# Designing a nanobody against a Ner DNA-binding domain

The target was a bacterial protein containing a Ner winged helix-turn-helix DNA-binding domain. The site lay on its helices and adjoining loops, where hydrophobic side chains sat among polar and charged ones.

Target sequence: MSHQGMHPEDIKAAIRKRGVTLTELSVSLGYSEATVRNALIKPMPSVEPLIAKFIGKTLHEIWPDRWDKENIRIRPKTNRRKSKQSKTVRHCKK

Starting nanobody: EVQLVESGGGLVQAGGSLRLSCVASGIISSTDPIAWYRQPPGNERDWVATIKGSKTLYADSVKGRFTVSRDNAKNTLYLQMNSLEPEDTATYYCWDPLNLIWGQGTLVTVSS

Structure prediction before any mutation:
Amino acid sequence: MSHQGMHPEDIKAAIRKRGVTLTELSVSLGYSEATVRNALIKPMPSVEPLIAKFIGKTLHEIWPDRWDKENIRIRPKTNRRKSKQSKTVRHCKK
Amino acid sequence: EVQLVESGGGLVQAGGSLRLSCVASGIISSTDPIAWYRQPPGNERDWVATIKGSKTLYADSVKGRFTVSRDNAKNTLYLQMNSLEPEDTATYYCWDPLNLIWGQGTLVTVSS
Repeated sequence: MSHQGMHPEDIKAAIRKRGVTLTELSVSLGYSEATVRNALIKPMPSVEPLIAKFIGKTLHEIWPDRWDKENIRIRPKTNRRKSKQSKTVRHCKK
Repeated sequence: EVQLVESGGGLVQAGGSLRLSCVASGIISSTDPIAWYRQPPGNERDWVATIKGSKTLYADSVKGRFTVSRDNAKNTLYLQMNSLEPEDTATYYCWDPLNLIWGQGTLVTVSS
């Protein structure tokens, strides 16, 4: 299964080309030292927009599985879809 | 265009105090992060502190001695440096990471 968007190593490289380490970016943005590194491993919706702005890419360009073409957050696939479609069934007003 | 200008540097004896200012010439949201960095002579820049809204963070080497604060009405950030040591000698910069803007720096020299 091929990746779409940016691989974590390419994101790391883009950050370092702007003159800072992942740790430096994390603390400069007001987070703990590991925050940017962790955002490359797991979803972190509050941090991802800051990384995208820093490297000059859209959220969809970096994480197309997490942000759609309009850069709106995509819901996780395995949520608890609670209701199946139920058509009105019970009680049609009559 | 936003610019950042640091001031308040100078020569001070060990144990002394200085307050640095970082004035923004454009609009910076009070919730956006701004960081202080320093570059010792002949060395790489090191992170010193960050302020984001009411949250502050400090490098271990300055924790308890330095305090960062913000005056939103003056578009100014401050770095209060107490109990200065010769190892604090550096050019101090403020940095806006979201707009990729560095200040020009202000030199602090701490003599023993």

Residues are numbered sequentially along each chain, not by an antibody scheme. All structures and outcomes here come from prediction, not from measurement. Each variant was built on, and compared with, the best design up to that point, called the working design.

## 1. Pro97Ile and Leu98Met

In the nanobody's CDR3, Pro97 rested on target Ser28 and Leu29, and Leu98 on Leu29, Leu50 and Lys53. Predicted affinity was higher with the two mutations, and both were carried forward. Each new side chain reached target Phe54, and Ile97 added Leu25, probably covering the hydrophobic patch more fully. Framework Arg45 also gained a salt bridge to target Glu24 and a hydrogen bond to the Gly19 backbone.

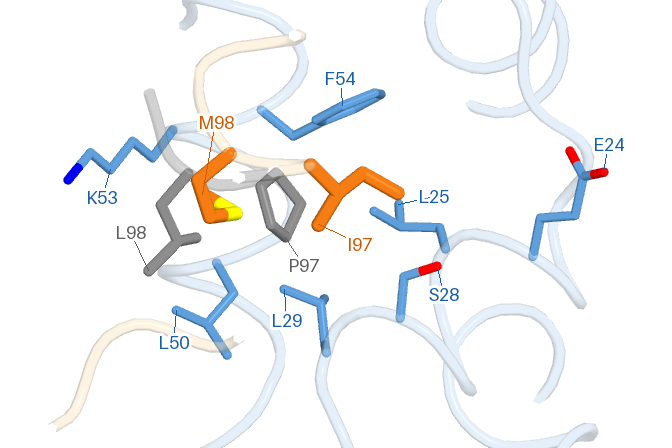
Pro97Ile and Leu98Met near target Leu25, Leu29 and Phe54, with old side chains gray, new ones orange and target residues blue. The close-ups each come from a single predicted structure, whose polar contacts are dashed; the text counts only contacts that most of the models share.

## 2. Leu57Asp and Ile97Pro

Leu57 in CDR2 lay against target Gly30 and Tyr31, while Ile97 touched Leu25, Ser28, Leu29 and Phe54. The pair was computed to be unfavorable. Asp57 only grazed Gly30 and Pro97 kept just Leu29, so lost nonpolar contact at either position could have been responsible.

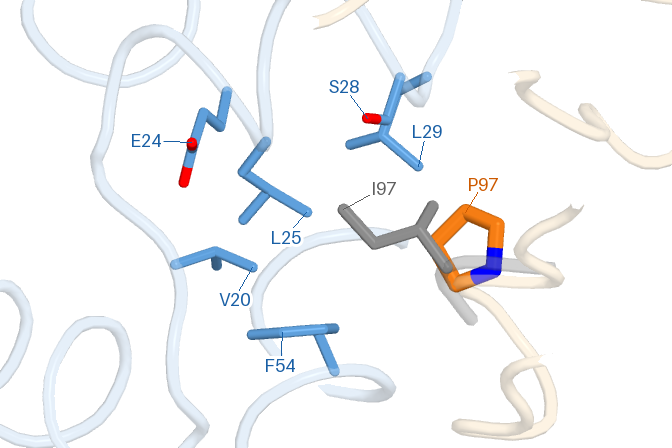
Ile97Pro with target Leu25, Ser28, Leu29 and Phe54.

## 3. Thr50Ile

The nanobody's Thr50, in CDR2, hydrogen-bonded to the backbone of target Val27 and touched Ser28 and Gly30. Predicted affinity fell sharply. Isoleucine still met Val27 and Ser28 but had no hydroxyl, suggesting that the hydrogen bond mattered more than extra hydrocarbon.

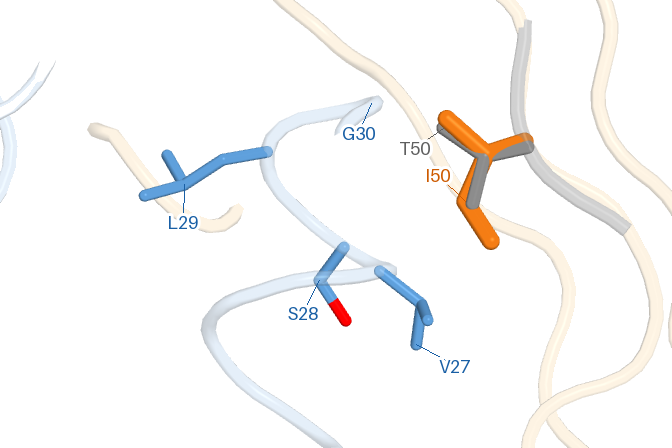
Thr50Ile with target Val27, Ser28 and Gly30.

## 4. Ala35Lys and Leu57Thr

Ala35 in CDR1 sat against target Ser28, and Leu57 against Gly30 and Tyr31. These mutations were predicted to be very harmful. The nanobody could not be placed reliably, leaving no contacts to interpret, though a long, charged lysine may have fitted poorly in alanine's space.

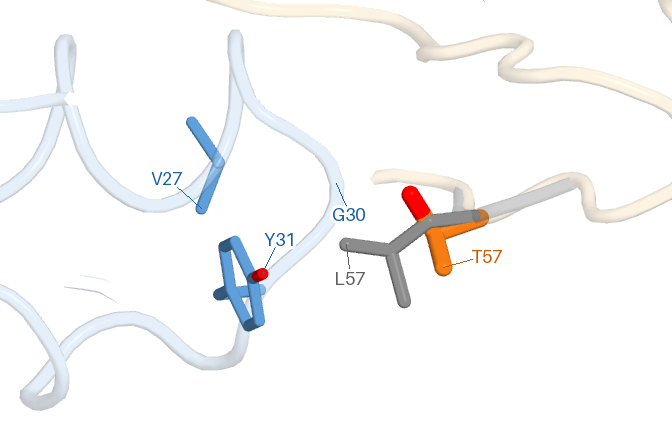
Leu57Thr, overlaid on the earlier pose, with target Val27, Gly30 and Tyr31.

## 5. Ala35Met

This time only Ala35, next to target Ser28, was replaced. Predicted affinity was again much lower, and no dependable binding mode emerged. Since methionine is uncharged, size alone may have been the difficulty here.

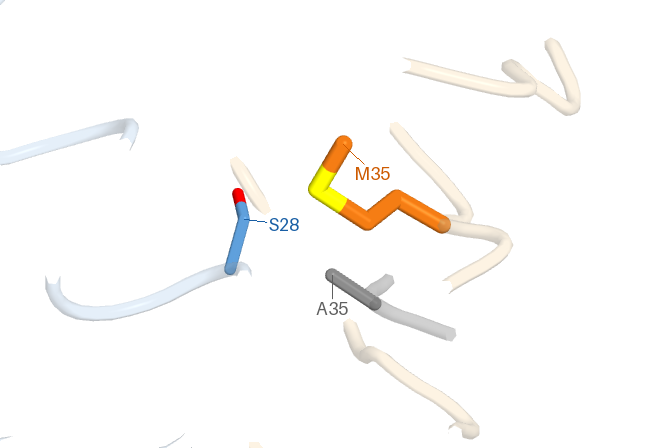
Ala35Met with target Ser28.

## 6. Leu100Asn

Leu100 in CDR3 touched only target Phe54. The mutation was predicted to be helpful and joined the working design. Asn100 kept Phe54, lay against Arg18 and hydrogen-bonded to its backbone, so an amide apparently suited this edge of the hydrophobic patch. Elsewhere, the nanobody's Tyr37 gained a bond to the backbone of target Glu24, and Thr50 switched its backbone partner from Val27 to Ser28.

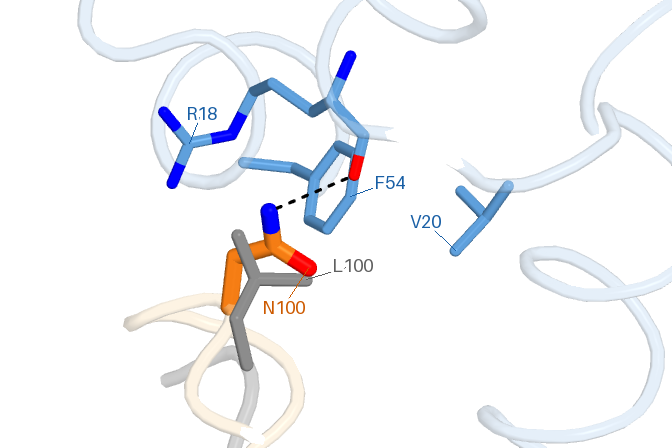
Leu100Asn with target Arg18, Val20 and Phe54.

## 7. Asp32Asn and Met98Phe

In the working design, CDR1 Asp32 formed a salt bridge with target Lys53, and Met98 touched Leu29 and Lys53. Predicted affinity rose, and both mutations were kept. Asn32 had no lasting target contact, whereas Phe98 spanned Leu29, Leu50, Lys53 and Phe54. The ring's packing plausibly outweighed the lost salt bridge, although neither mutation was tested alone.

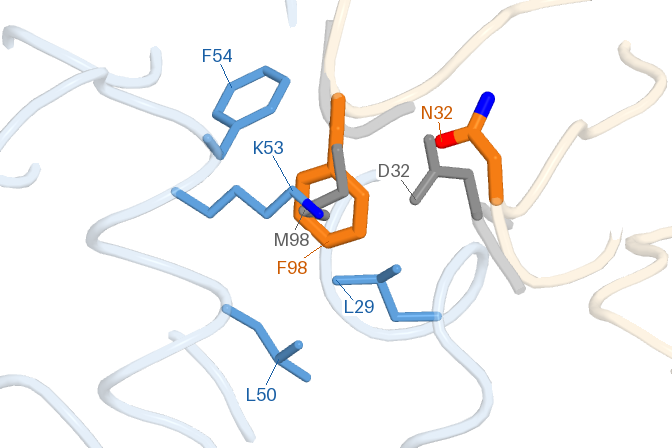
Met98Phe and Asp32Asn with target Leu29, Leu50, Lys53 and Phe54.

## 8. Trp95Met and Phe98Val

Trp95 in CDR3 covered target Val20, Ser28 and Phe54, while Phe98 covered Leu29, Leu50, Lys53 and Phe54. Replacing both was computed to be strongly unfavorable. Met95 merely brushed Val20 and Ser28, and Val98 hardly reached Lys53. Although hydrophobic, the replacements seemed too small to stand in for the rings.

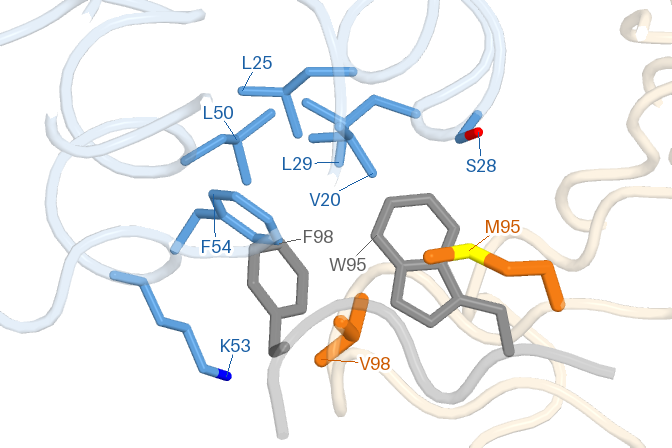
Phe98Val and Trp95Met with target Val20, Ser28, Leu29, Lys53 and Phe54.

## 9. Thr50Tyr and Ile97Val

Thr50 was bonded to the backbone of target Ser28, and Ile97 touched Ser28, Leu29 and Phe54. This variant had lower predicted affinity. Tyr50 lay across Ser28, Leu29 and Gly30 without making the hydrogen bond, its hydroxyl presumably too far out, and the shorter Val97 lost Leu29. Either loss could have contributed.

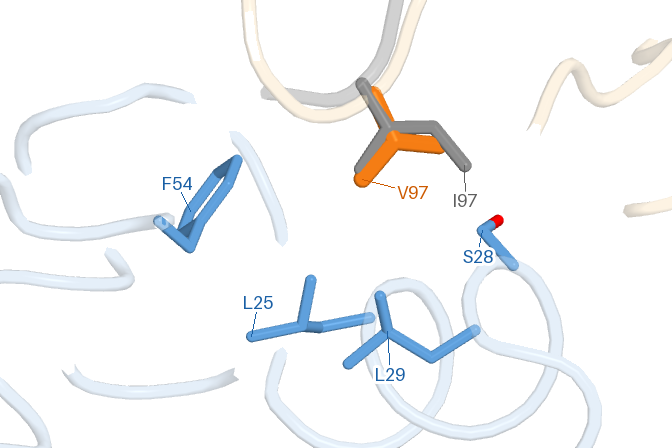
Ile97Val with target Ser28, Leu29 and Phe54.

## 10. Trp95Asn and Asn100Trp

This exchange involved Trp95, which lay on target Val20, Ser28 and Phe54, and Asn100, which touched Phe54 and bonded to the Arg18 backbone. Predicted affinity dropped steeply. Asn95 made no persistent contact, and Trp100 met only Val20. The ring and the amide each appeared to depend on their own surroundings.

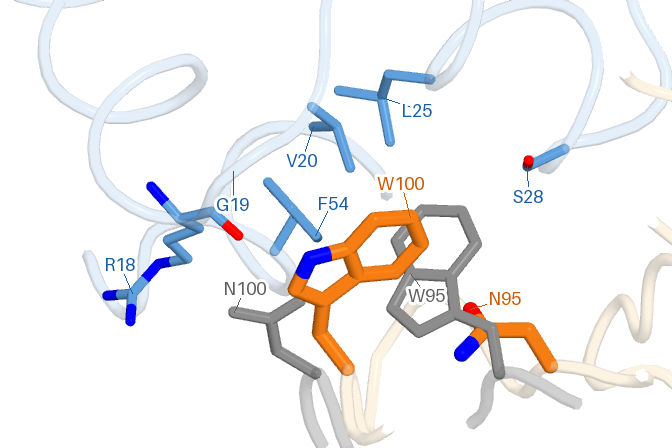
Asn100Trp and Trp95Asn with target Arg18, Val20, Ser28 and Phe54.

## 11. Leu57Phe and Phe98Trp

By now Leu57 only skimmed target Leu29 and Gly30, while Phe98 sat on Leu29, Leu50, Lys53 and Phe54. The mutations were predicted to be harmless but brought no clear gain, so the working design stayed as it was. Phe57 rested on Gly30, and Trp98 kept phenylalanine's partners, suggesting that either ring could cover that surface.

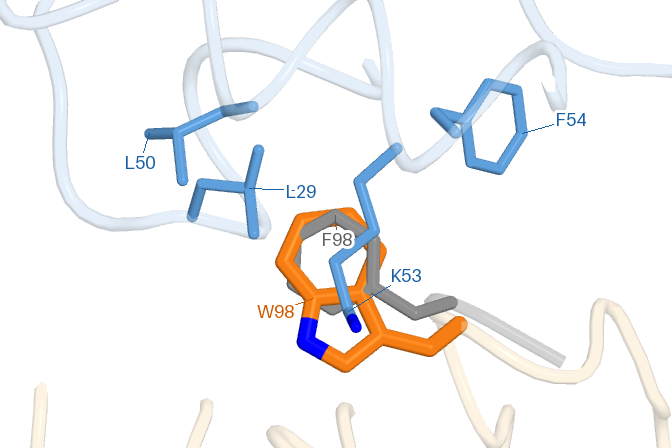
Phe98Trp with target Leu29, Leu50, Lys53 and Phe54.

## 12. Pro33Tyr and Phe98Val

Pro33 in CDR1 leaned on target Leu29, which Phe98 also touched along with Leu50, Lys53 and Phe54. The combination was computed to be highly unfavorable and gave no trustworthy model of the complex. Valine had made little contact in variant 8, and tyrosine may have crowded Leu29, but their effects could not be separated.

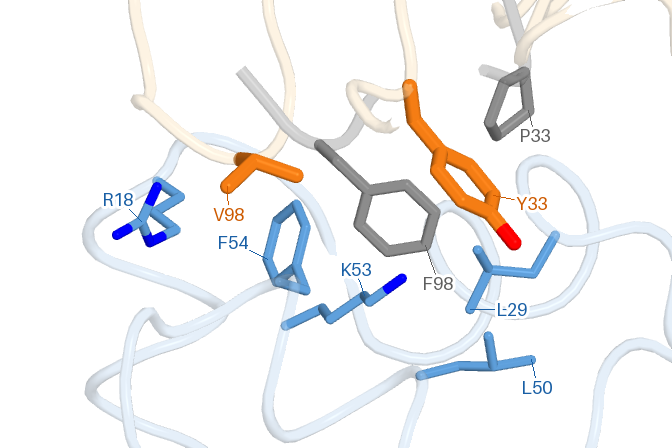
Phe98Val and Pro33Tyr with target Leu29, Leu50, Lys53 and Phe54.

## 13. Thr50Leu and Ile97Thr

Thr50 supplied the hydrogen bond to the backbone of target Ser28, and Ile97 contacted Ser28, Leu29 and Phe54. Predicted affinity was far lower. Both new residues touched only Ser28. The likely problem was mismatched chemistry: leucine could not bond to the backbone, and the smaller, polar threonine no longer engaged the hydrophobic patch.

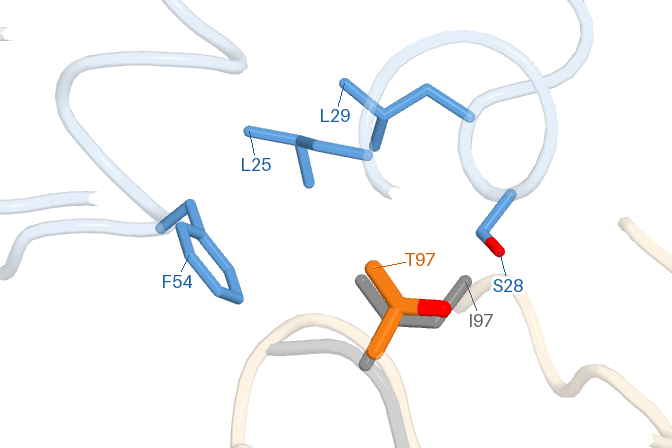
Ile97Thr with target Ser28, Leu29 and Phe54.

## 14. Ala35Leu and Asn100Asp

Ala35 was now only just in contact with target Ser28, and Asn100 touched Phe54 and bonded to the Arg18 backbone. The pair was predicted to be severely harmful, and the nanobody's placement became uncertain. Enlarging residue 35 could have been enough, as in variant 5, though aspartate also lacked asparagine's hydrogen-bond donor.

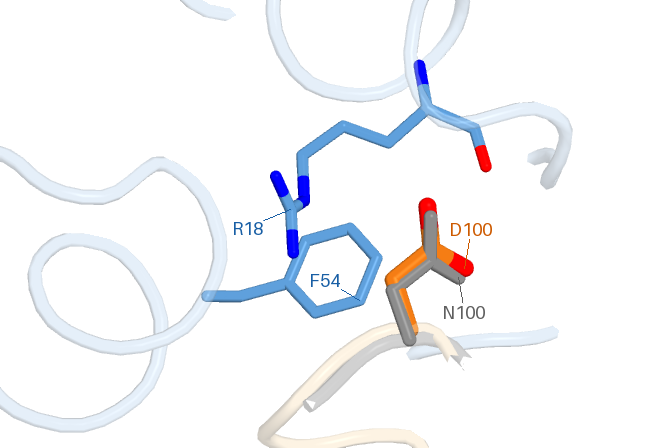
Asn100Asp, overlaid on the earlier pose, with target Arg18 and Phe54.

## 15. Phe98Asp and Asn100Asp

Phe98 lay on target Leu29, Leu50, Lys53 and Phe54, with Asn100 beside Arg18 and Phe54. Two aspartates were computed to be very unfavorable, yielding no reliable arrangement of the chains. Despite the nearby lysine and arginine, carboxylates were probably costly to bury against this largely nonpolar surface.

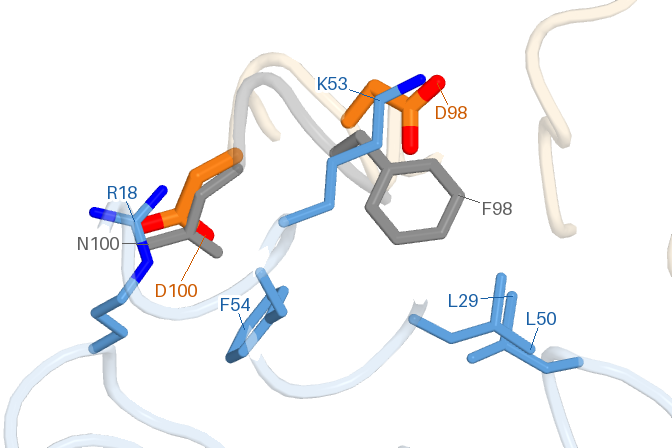
Phe98Asp and Asn100Asp, overlaid on the earlier pose, with target Arg18, Leu29, Lys53 and Phe54.

## 16. Phe98Ser

Here Phe98, with its contacts to target Leu29, Leu50, Lys53 and Phe54, was mutated alone. Predicted affinity declined greatly. Ser98 scarcely touched Lys53, and Asn100 lost its bond to target Arg18, suggesting that the ring both covered the patch and steadied its neighbors.

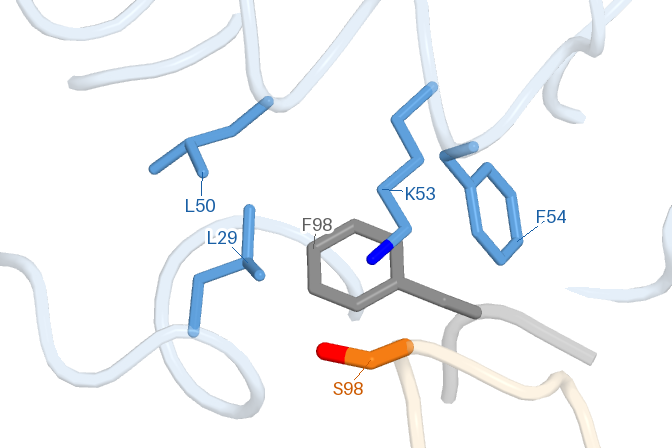
Phe98Ser with target Leu29, Leu50, Lys53 and Phe54.

## What this target wants from a binder

The best design was variant 7, with far higher predicted affinity than the start and a confidently modelled interface. It carried Asp32Asn, Pro97Ile, Leu98Phe and Leu100Asn.

Final nanobody: EVQLVESGGGLVQAGGSLRLSCVASGIISSTNPIAWYRQPPGNERDWVATIKGSKTLYADSVKGRFTVSRDNAKNTLYLQMNSLEPEDTATYYCWDIFNNIWGQGTLVTVSS

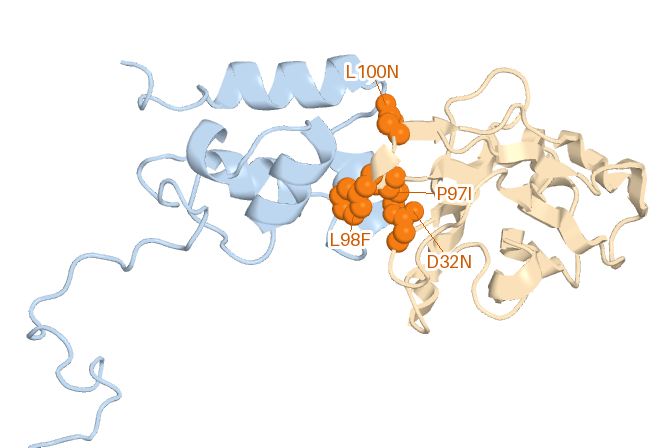
The final complex, with the target pale blue, the nanobody pale orange and side chains differing from the start as orange spheres.

The predictions favored a hydrophobic CDR3 over target Val20, Leu29, Leu50 and Phe54: tryptophan at 95, isoleucine at 97 and a large aromatic at 98. The evidence was firmest for 98, since 95 and 97 were only mutated in pairs.

Around that core, they favored small polar residues bonding to target backbone, with nanobody Thr50 reaching Ser28 and Asn100 reaching Arg18. Framework Tyr37, Arg45 and Trp47, never varied, added contacts along the target from Gly19 to Ser28.

The predictions argued against enlarging the nanobody's Ala35, replacing Thr50 with bulkier residues, or putting small or acidic side chains at 98. Tyrosine at 33 and aspartate at 100 were also suspect, though neither was tested alone.